The target is a RelE/ParE family toxin from a type II toxin-antitoxin system of Planctomycetales. The site combines its N-terminal loop and strand with neighboring helices.

Target sequence: MSRRVSLTDRARRQLDDAAEWWSKNRSAEQAERWADLFTQAILDLGESAQRQPRARESKSLPIELRELLFGLGKKPSHRALFAIRPDQVVVYAIRHVSQSDVGIDDL

Starting nanobody: QVQLVESGGGLVQSGDSLRLSCTASGRTSSIYYMGWYRQAPGKRRELVADINKGGSTIYADSVKGRFTISRDNTKDTVYLQMNSLKPEDTAVYYCNAEEFRTFREYWGKGTQVTVSS

Structure prediction before any mutation:
């Protein structure tokens, strides 16, 4: 089943912050490549969300949270944390893989 | 940055057709999704149909086979052809657009569709 993909306000800010980090700390070219490819991976959740693994945080939260891992190289750099609703996929957070576990206050 | 203007709503009889249009203006080059949501009195807003920039479509189960969404990227316009209308289709229909990369959403003011029996 295909679903529209949306981000919460917090997730949108986190995506912007990550793109800005790439621009400042690598290059504008790498930031653009990272943003394009990560955006496409997020949009592909419309078809693939149910195949993504549960996030480790899911067992301590009141919702079933799943994760999409993404990076330009061989190792992922970021995770998108999302839930599946009947008509949409909602991304609640975008975090660097080194950040601590999300809790309810982070969503 | 982006404004959406709907047109084409109105009062019709059960079984009739209507065509809604929504035109985007402003900084429209990055719009990825365009679509239609509806909200009936006392109900939550629900997705009706969506179309991405590449032409892939999504429909609510309740409208499949009756409604067709299409998009003219040269005019930044999305259309909803609504056939075989039922009283259950009565709602305010809202145009929606979402940007690539930022996922920022824009909403129109809505257009009323009323289907009498």
């Amino acid at each position: 089943m295909s679903r529209r993909v949306s981000l919460t306000d917090r997730a949108r800010r986190q995506l912007d912050d990550a793109a800005e980090w790439w621009s400042k700390n690598r290059s504008a070219e790498q930031a653009e490549r990272w943003a394009d490819l990560f955006t496409q991976a997020i949009l592909d959740l419309g078809e693939s969300a149910q195949r993504q693994p549960r996030a480790r945080e899911s067992k301590s939260l009141p919702i079933e949270l799943r994760e999409l891992l993404f990076g330009l190289g061989k190792k992922p750099s970021h995770r998108a944390l999302f839930a599946i609703r009947p008509d949409q996929v909602v991304v609640y957070a975008i975090r660097h893989v080194s950040q601590s576990d999300v809790g309810i206050d982070d969503l | 940055q982006v404004q959406l203007v709907e047109s084409g709503g109105g009062l019709v009889q059960s079984g009739d057709s209507l065509r809604l249009s929504c035109t985007a203006s402003g900084r429209t080059s990055s719009i990825y999704y365009m679509g239609w949501y509806r909200q009936a009195p006392g109900k939550r807003r629900e997705l009706v149909a969506d179309i991405n920039k590449g032409g892939s479509t999504i429909y609510a189960d309740s409208v499949k086979g009756r409604f067709t969404i299409s998009r003219d990227n040269t005019k930044d316009t999305v259309y909803l052809q609504m056939n075989s209308l039922k009283p259950e289709d009565t709602a305010v229909y809202y145009c929606n657009a979402e940007e690539f990369r930022t996922f920022r959403e824009y909403w129109g003011k809505g257009t009323q569709v009323t289907v009498s029996s």

Structures and binding effects here were computed, and experiments might show something different. Numbering is sequential along each chain and follows no antibody scheme.

At the start, binder Y33, Y37, D50, N96, E98 and E105 surrounded target R4. Binder F103 lay against target L7, R12, L15, T39, I42 and L43, while binder R101 paired with target E32 and D36.

## Candidate 1

N96→D, in the binder's CDR3, ranked worse than the start. Asparagine had hydrogen-bonded to target R4. Aspartate could in principle pair with that arginine, but no reliable pose emerged to explain the decline.

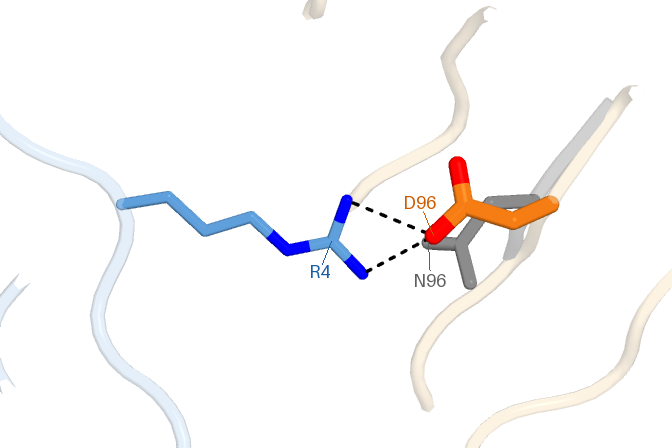
N96→D beside target R4, with the old side chain gray, the new one orange and the target blue. Only one of the repeated predictions is pictured each time, with dashes for its possible hydrogen bonds; a bond that most other predictions lack is treated as absent in the text.

## Candidate 2

Y32→F and Y33→V in CDR1 were predicted to impair binding greatly. Both tyrosines had rested against target L43, and Y33 also against target R4. Losing two hydroxyls and a ring left the binder's placement uncertain.

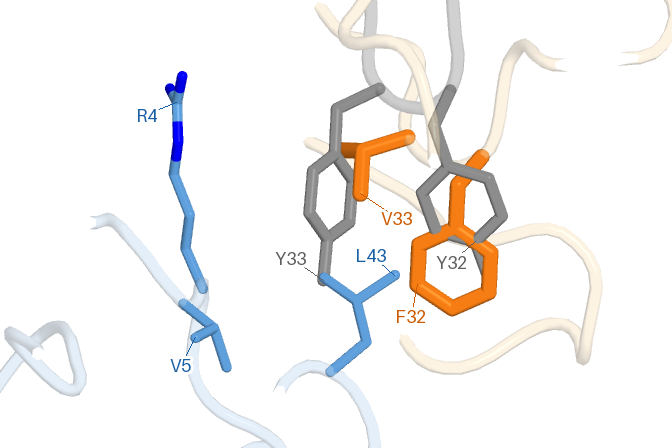
Y32→F and Y33→V with target R4, V5 and L43.

## Candidate 3

N96→E with F103→L, both in CDR3, ranked far worse. Glutamate lengthened and charged a partner of target R4, while leucine may have underfilled the largely hydrophobic patch under F103. No dependable complex was obtained.

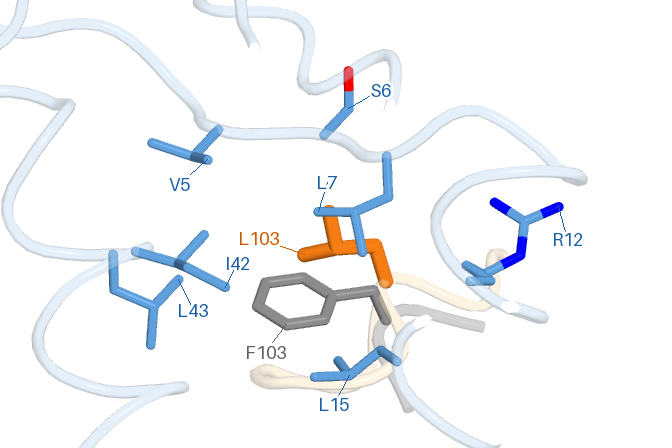
F103→L overlaid on the earlier pose, near target L7, R12, L15, I42 and L43.

## Candidate 4

S56→L in CDR2 and E98→Q in CDR3 were predicted to improve binding, and this candidate replaced the start as the best design so far. Serine had made no lasting contact, and leucine only grazed target E47. Glutamine gave up the salt bridge to target R4 but stayed against it and hydrogen-bonded to the target V5 backbone. An amide can donate a hydrogen bond where a carboxylate cannot, which may suit this strand, though neither mutation was tested alone.

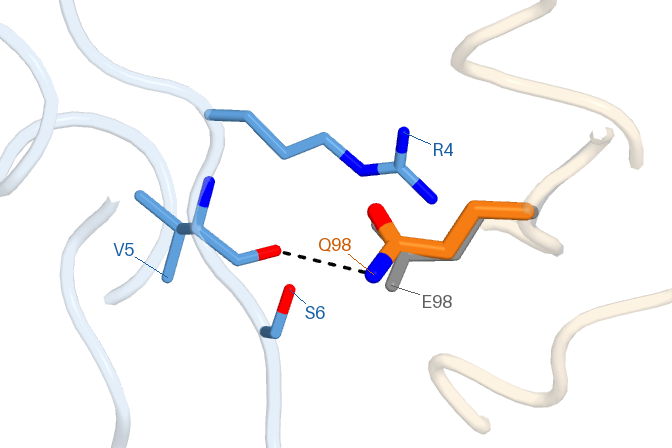
E98→Q with target R4, V5 and S6.

## Candidate 5

Combining Y33→A, N96→E and F103→P ranked far worse than candidate 4. The mutations stripped aromatic rings from target R4 and the hydrophobic patch and altered a hydrogen-bond partner of that arginine. Proline may also have distorted CDR3, but the pose was unresolved.

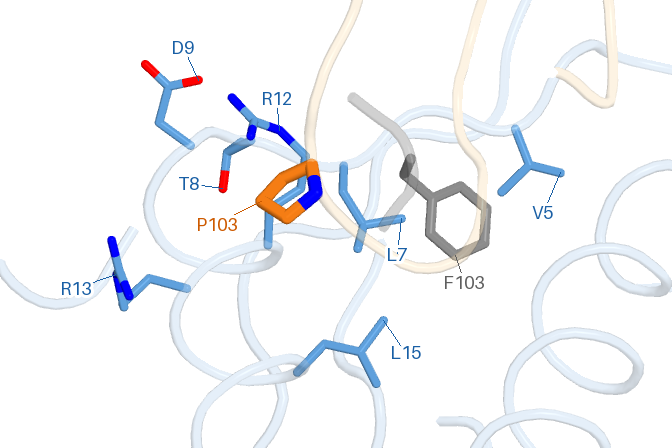
F103→P overlaid on the earlier pose, near target L7, R12 and L15.

## Candidate 6

Y33→W, Q98→L and, in CDR3, F100→R were predicted to impair binding severely. Tryptophan enlarged the ring beside target R4, leucine could not keep the side-chain hydrogen bond to target V5, and arginine put charge where phenylalanine had covered target T39 and L43. No convincing pose remained.

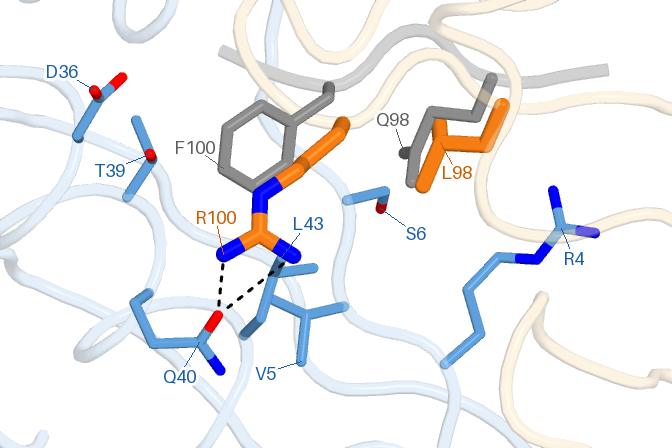
F100→R and Q98→L with target R4, V5, T39 and L43.

## Candidate 7

F103→Y alone ranked far worse. One added hydroxyl left the binder without a reliable placement. The patch around target L7, L15 and I42 probably offered that polar group too little room or no hydrogen-bond partner.

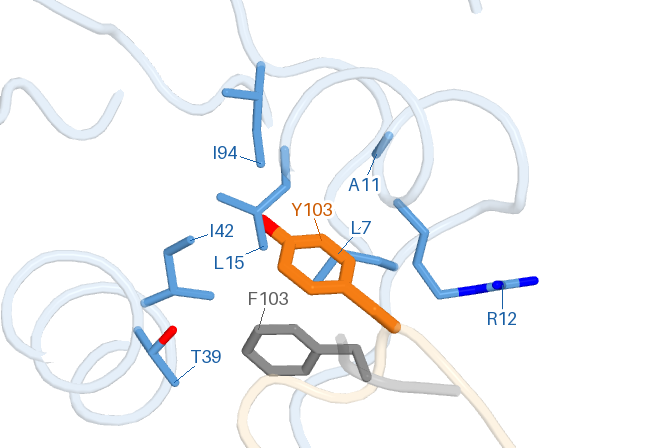
F103→Y overlaid on the earlier pose, near target L7, L15, T39 and I42.

## Candidate 8

Y33→E, I58→Y and R101→H, one in each CDR, ranked far worse. They replaced the ring against target R4, enlarged the side chain on target S2 and R3, and put a mostly neutral histidine in place of target D36's salt-bridge partner. The new contacts could not be established.

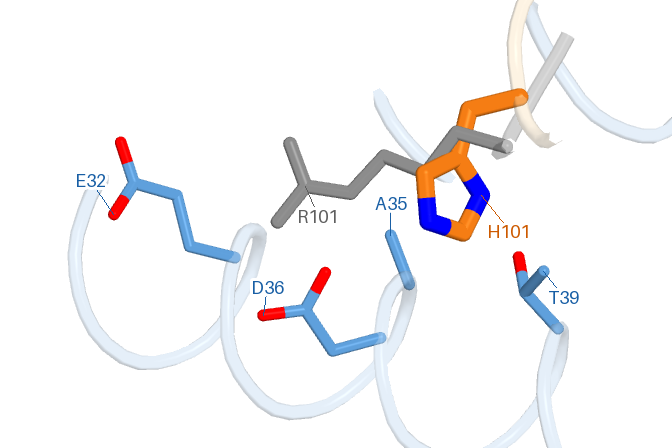
R101→H overlaid on the earlier pose, near target E32, A35 and D36.

## Candidate 9

D50→N in CDR2 was predicted to impair binding sharply. Aspartate had formed a salt bridge with target R4, and its neutral counterpart gave no trustworthy pose. The two are similar in size, so the charge probably mattered.

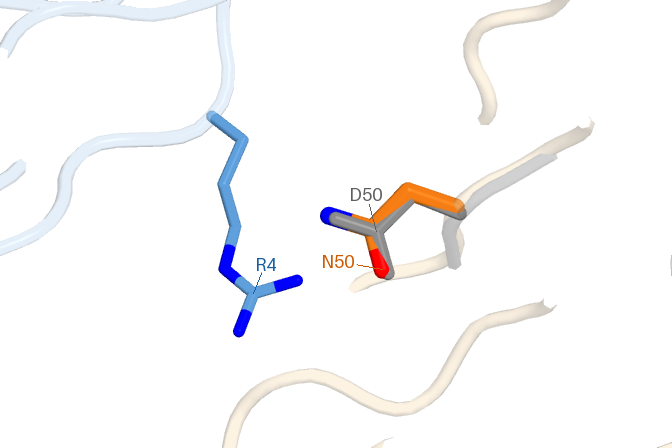
D50→N overlaid on the earlier pose, beside target R4.

## Candidate 10

Y32→N in CDR1 ranked better and was carried forward with L56 and Q98. Tyrosine had leaned on target L43, which asparagine only brushed. The ring appeared dispensable, but the contacts did not explain the gain.

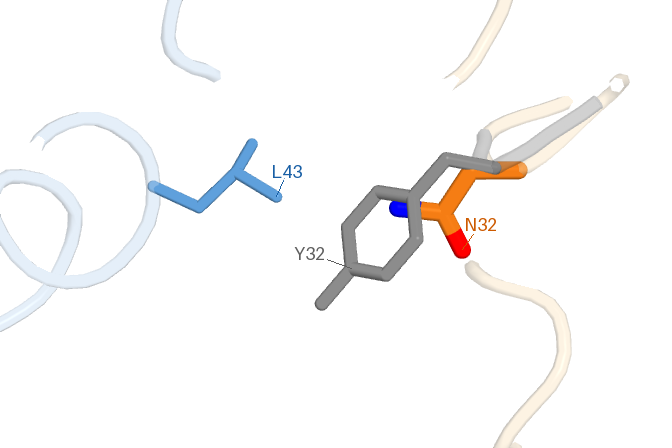
Y32→N beside target L43.

## Candidate 11

N96→D with F100→L ranked far worse than candidate 10. Aspartate turned the hydrogen bond to target R4 into a salt bridge, and binder E105 gained a hydrogen bond to target S6. Leucine kept target L43 but lost T39, while binder D50 and F103 lost packing against target R4 and R12, respectively. Looser packing may have outweighed the polar gains.

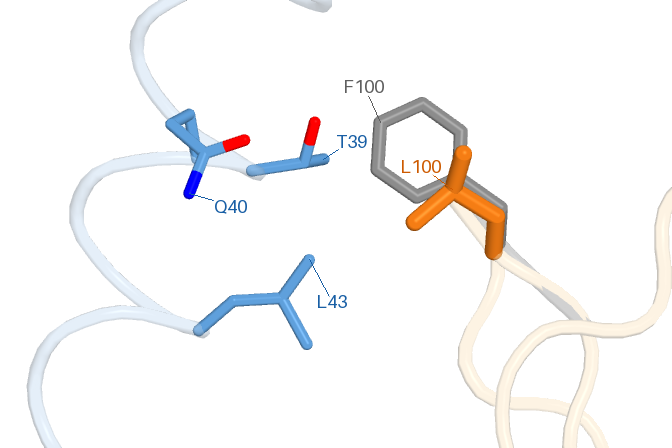
F100→L with target T39, Q40 and L43.

## Candidate 12

The CDR3 mutations F103→D, R104→Q and E105→D were predicted to impair binding greatly. They put a charge at the hydrophobic patch, changed a residue that skimmed target R12, and shortened an acid paired with target R4. Burying charge was plausibly costly, although the geometry was uncertain.

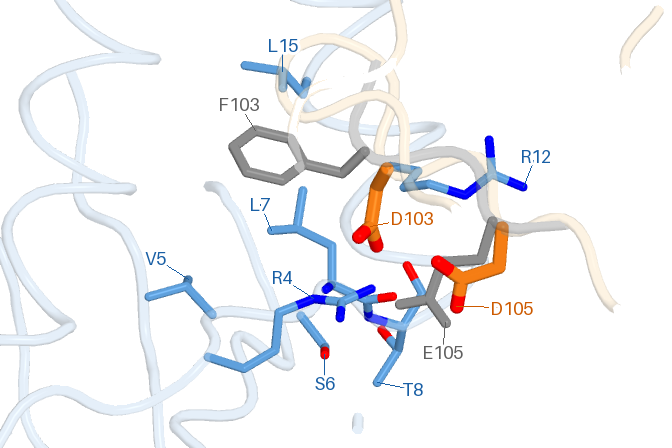
F103→D and E105→D overlaid on the earlier pose, near target R4, L7, R12 and L15.

## Candidate 13

Together, D50→T, Q98→Y and F100→L ranked far worse. The binder lost an acid paired with target R4, the amide bonded to target V5, and the ring on target T39 and L43. No credible pose emerged, and any of these losses could have contributed.

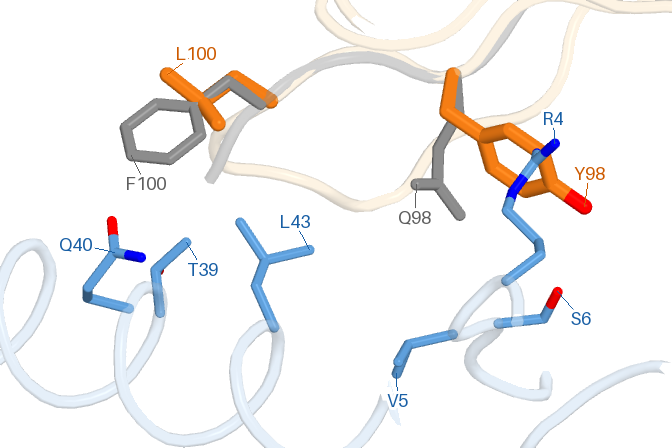
F100→L and Q98→Y overlaid on the earlier pose, near target R4, V5, T39 and L43.

## Candidate 14

Q98→R and F103→N were predicted to impair binding heavily. Arginine likely brought a repelling charge near target R4, and asparagine offered the hydrophobic patch a small polar group in place of a ring. The binder could not be placed reliably.

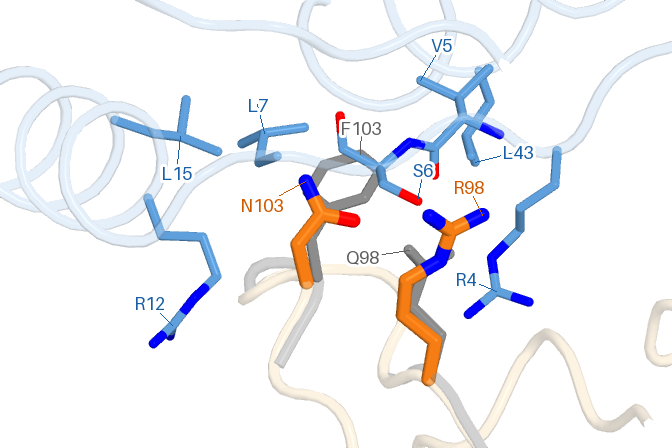
F103→N and Q98→R overlaid on the earlier pose, near target R4, V5, L7 and L15.

## Candidate 15

I58→V in CDR2 ranked far worse. Isoleucine had lain along target S2, R3 and R4, whereas valine scarcely reached target S2 and D87. Binder R101 gained a backbone hydrogen bond to target T39, but binder F100 lost that residue and F103 lost target R12. Removing one carbon may have shifted the whole binder.

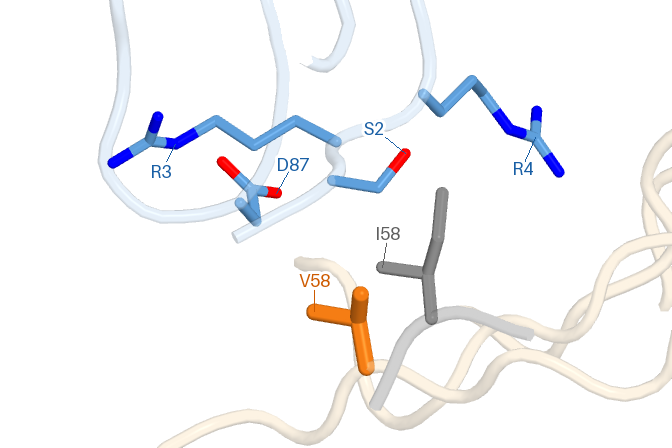
I58→V with target S2, R3, R4 and D87.

## Candidate 16

S29→F in CDR1, with N96→D and R104→I, was predicted to improve binding greatly, and all three entered the best design so far. Position 29 made no stable contact before or after. D96 formed a salt bridge with target R4, and I104 settled against target R12, possibly helped by the removal of a like charge.

Binder N32 and Y33 closed onto target L43, and Y33 hydrogen-bonded to the target V5 backbone, while binder D50 and Q98 lost packing against target R4. This candidate alone could not apportion the credit.

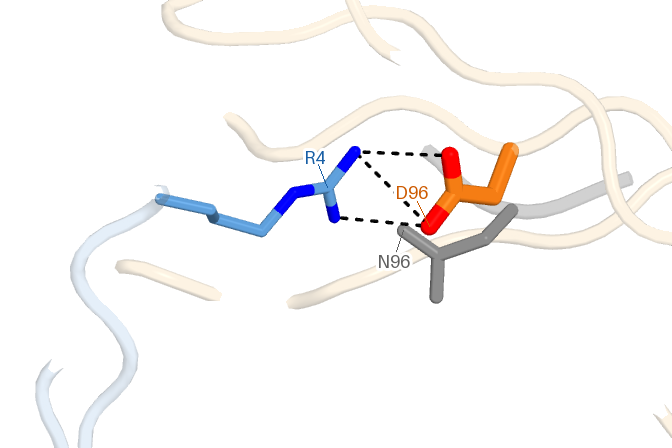
N96→D beside target R4.

## Candidate 17

G35→D in CDR1 ranked far worse than candidate 16. Glycine had hardly met target R4, and aspartate added a salt bridge to it. However, binder I104 lost target R12, and binder E105 lost its hydrogen bond to target S6. Another acid may have crowded an already well-paired arginine.

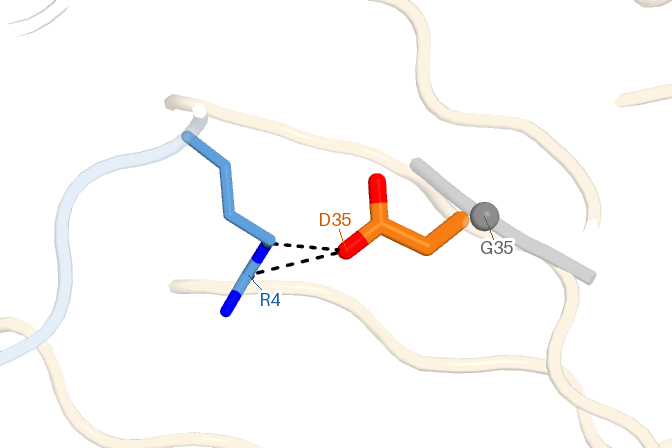
G35→D beside target R4.

## Candidate 18

The reversion D96→N was predicted to impair binding greatly. The salt bridge to target R4 returned to a hydrogen bond, and binder E105 lost its bond to target S6. This isolated a benefit of D96 in this background. Since aspartate had ranked worse in candidate 1, its value apparently depended on the rest of the binder.

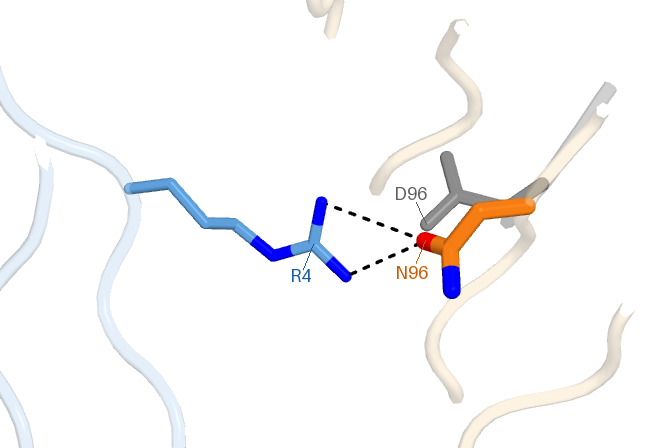
D96→N beside target R4.

## Final design and target preferences

Candidate 16 was the best overall, ranking far better than the start with a confidently predicted interface. It carried S29→F, Y32→N, S56→L, N96→D, E98→Q and R104→I.

Final sequence: QVQLVESGGGLVQSGDSLRLSCTASGRTFSINYMGWYRQAPGKRRELVADINKGGLTIYADSVKGRFTISRDNTKDTVYLQMNSLKPEDTAVYYCDAQEFRTFIEYWGKGTQVTVSS

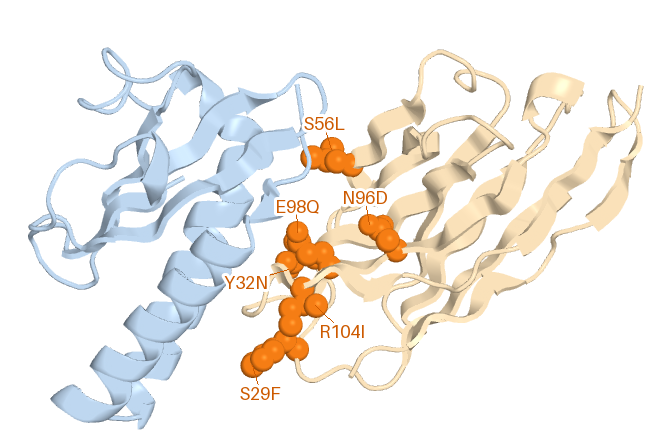
The final complex, with the target pale blue, the binder pale orange and side chains that differ from the start as orange spheres.

The predictions favored acids at binder D50, D96 and E105 around target R4, with D96 helping only in the later background. They also favored phenylalanine at binder position 103 on the patch formed by target L7, L15, I42 and L43, and isoleucine at 58 against the target's N-terminal loop.

Binder Y33 and Q98 supplied hydrogen bonds to the target V5 backbone. Along the target's helices, binder F100 and I104 provided nonpolar packing and R101 a positive charge for target E32 and D36. These positions, like 105, were changed only in combinations, so their individual needs remained less certain. At binder position 32, a small amide outranked tyrosine.

The predictions argued against neutralizing binder D50, shortening I58, adding an acid at 35, or giving F103 even a hydroxyl. An extra salt bridge alone did not ensure a better rank, and seemed useful only when packing against the helices held.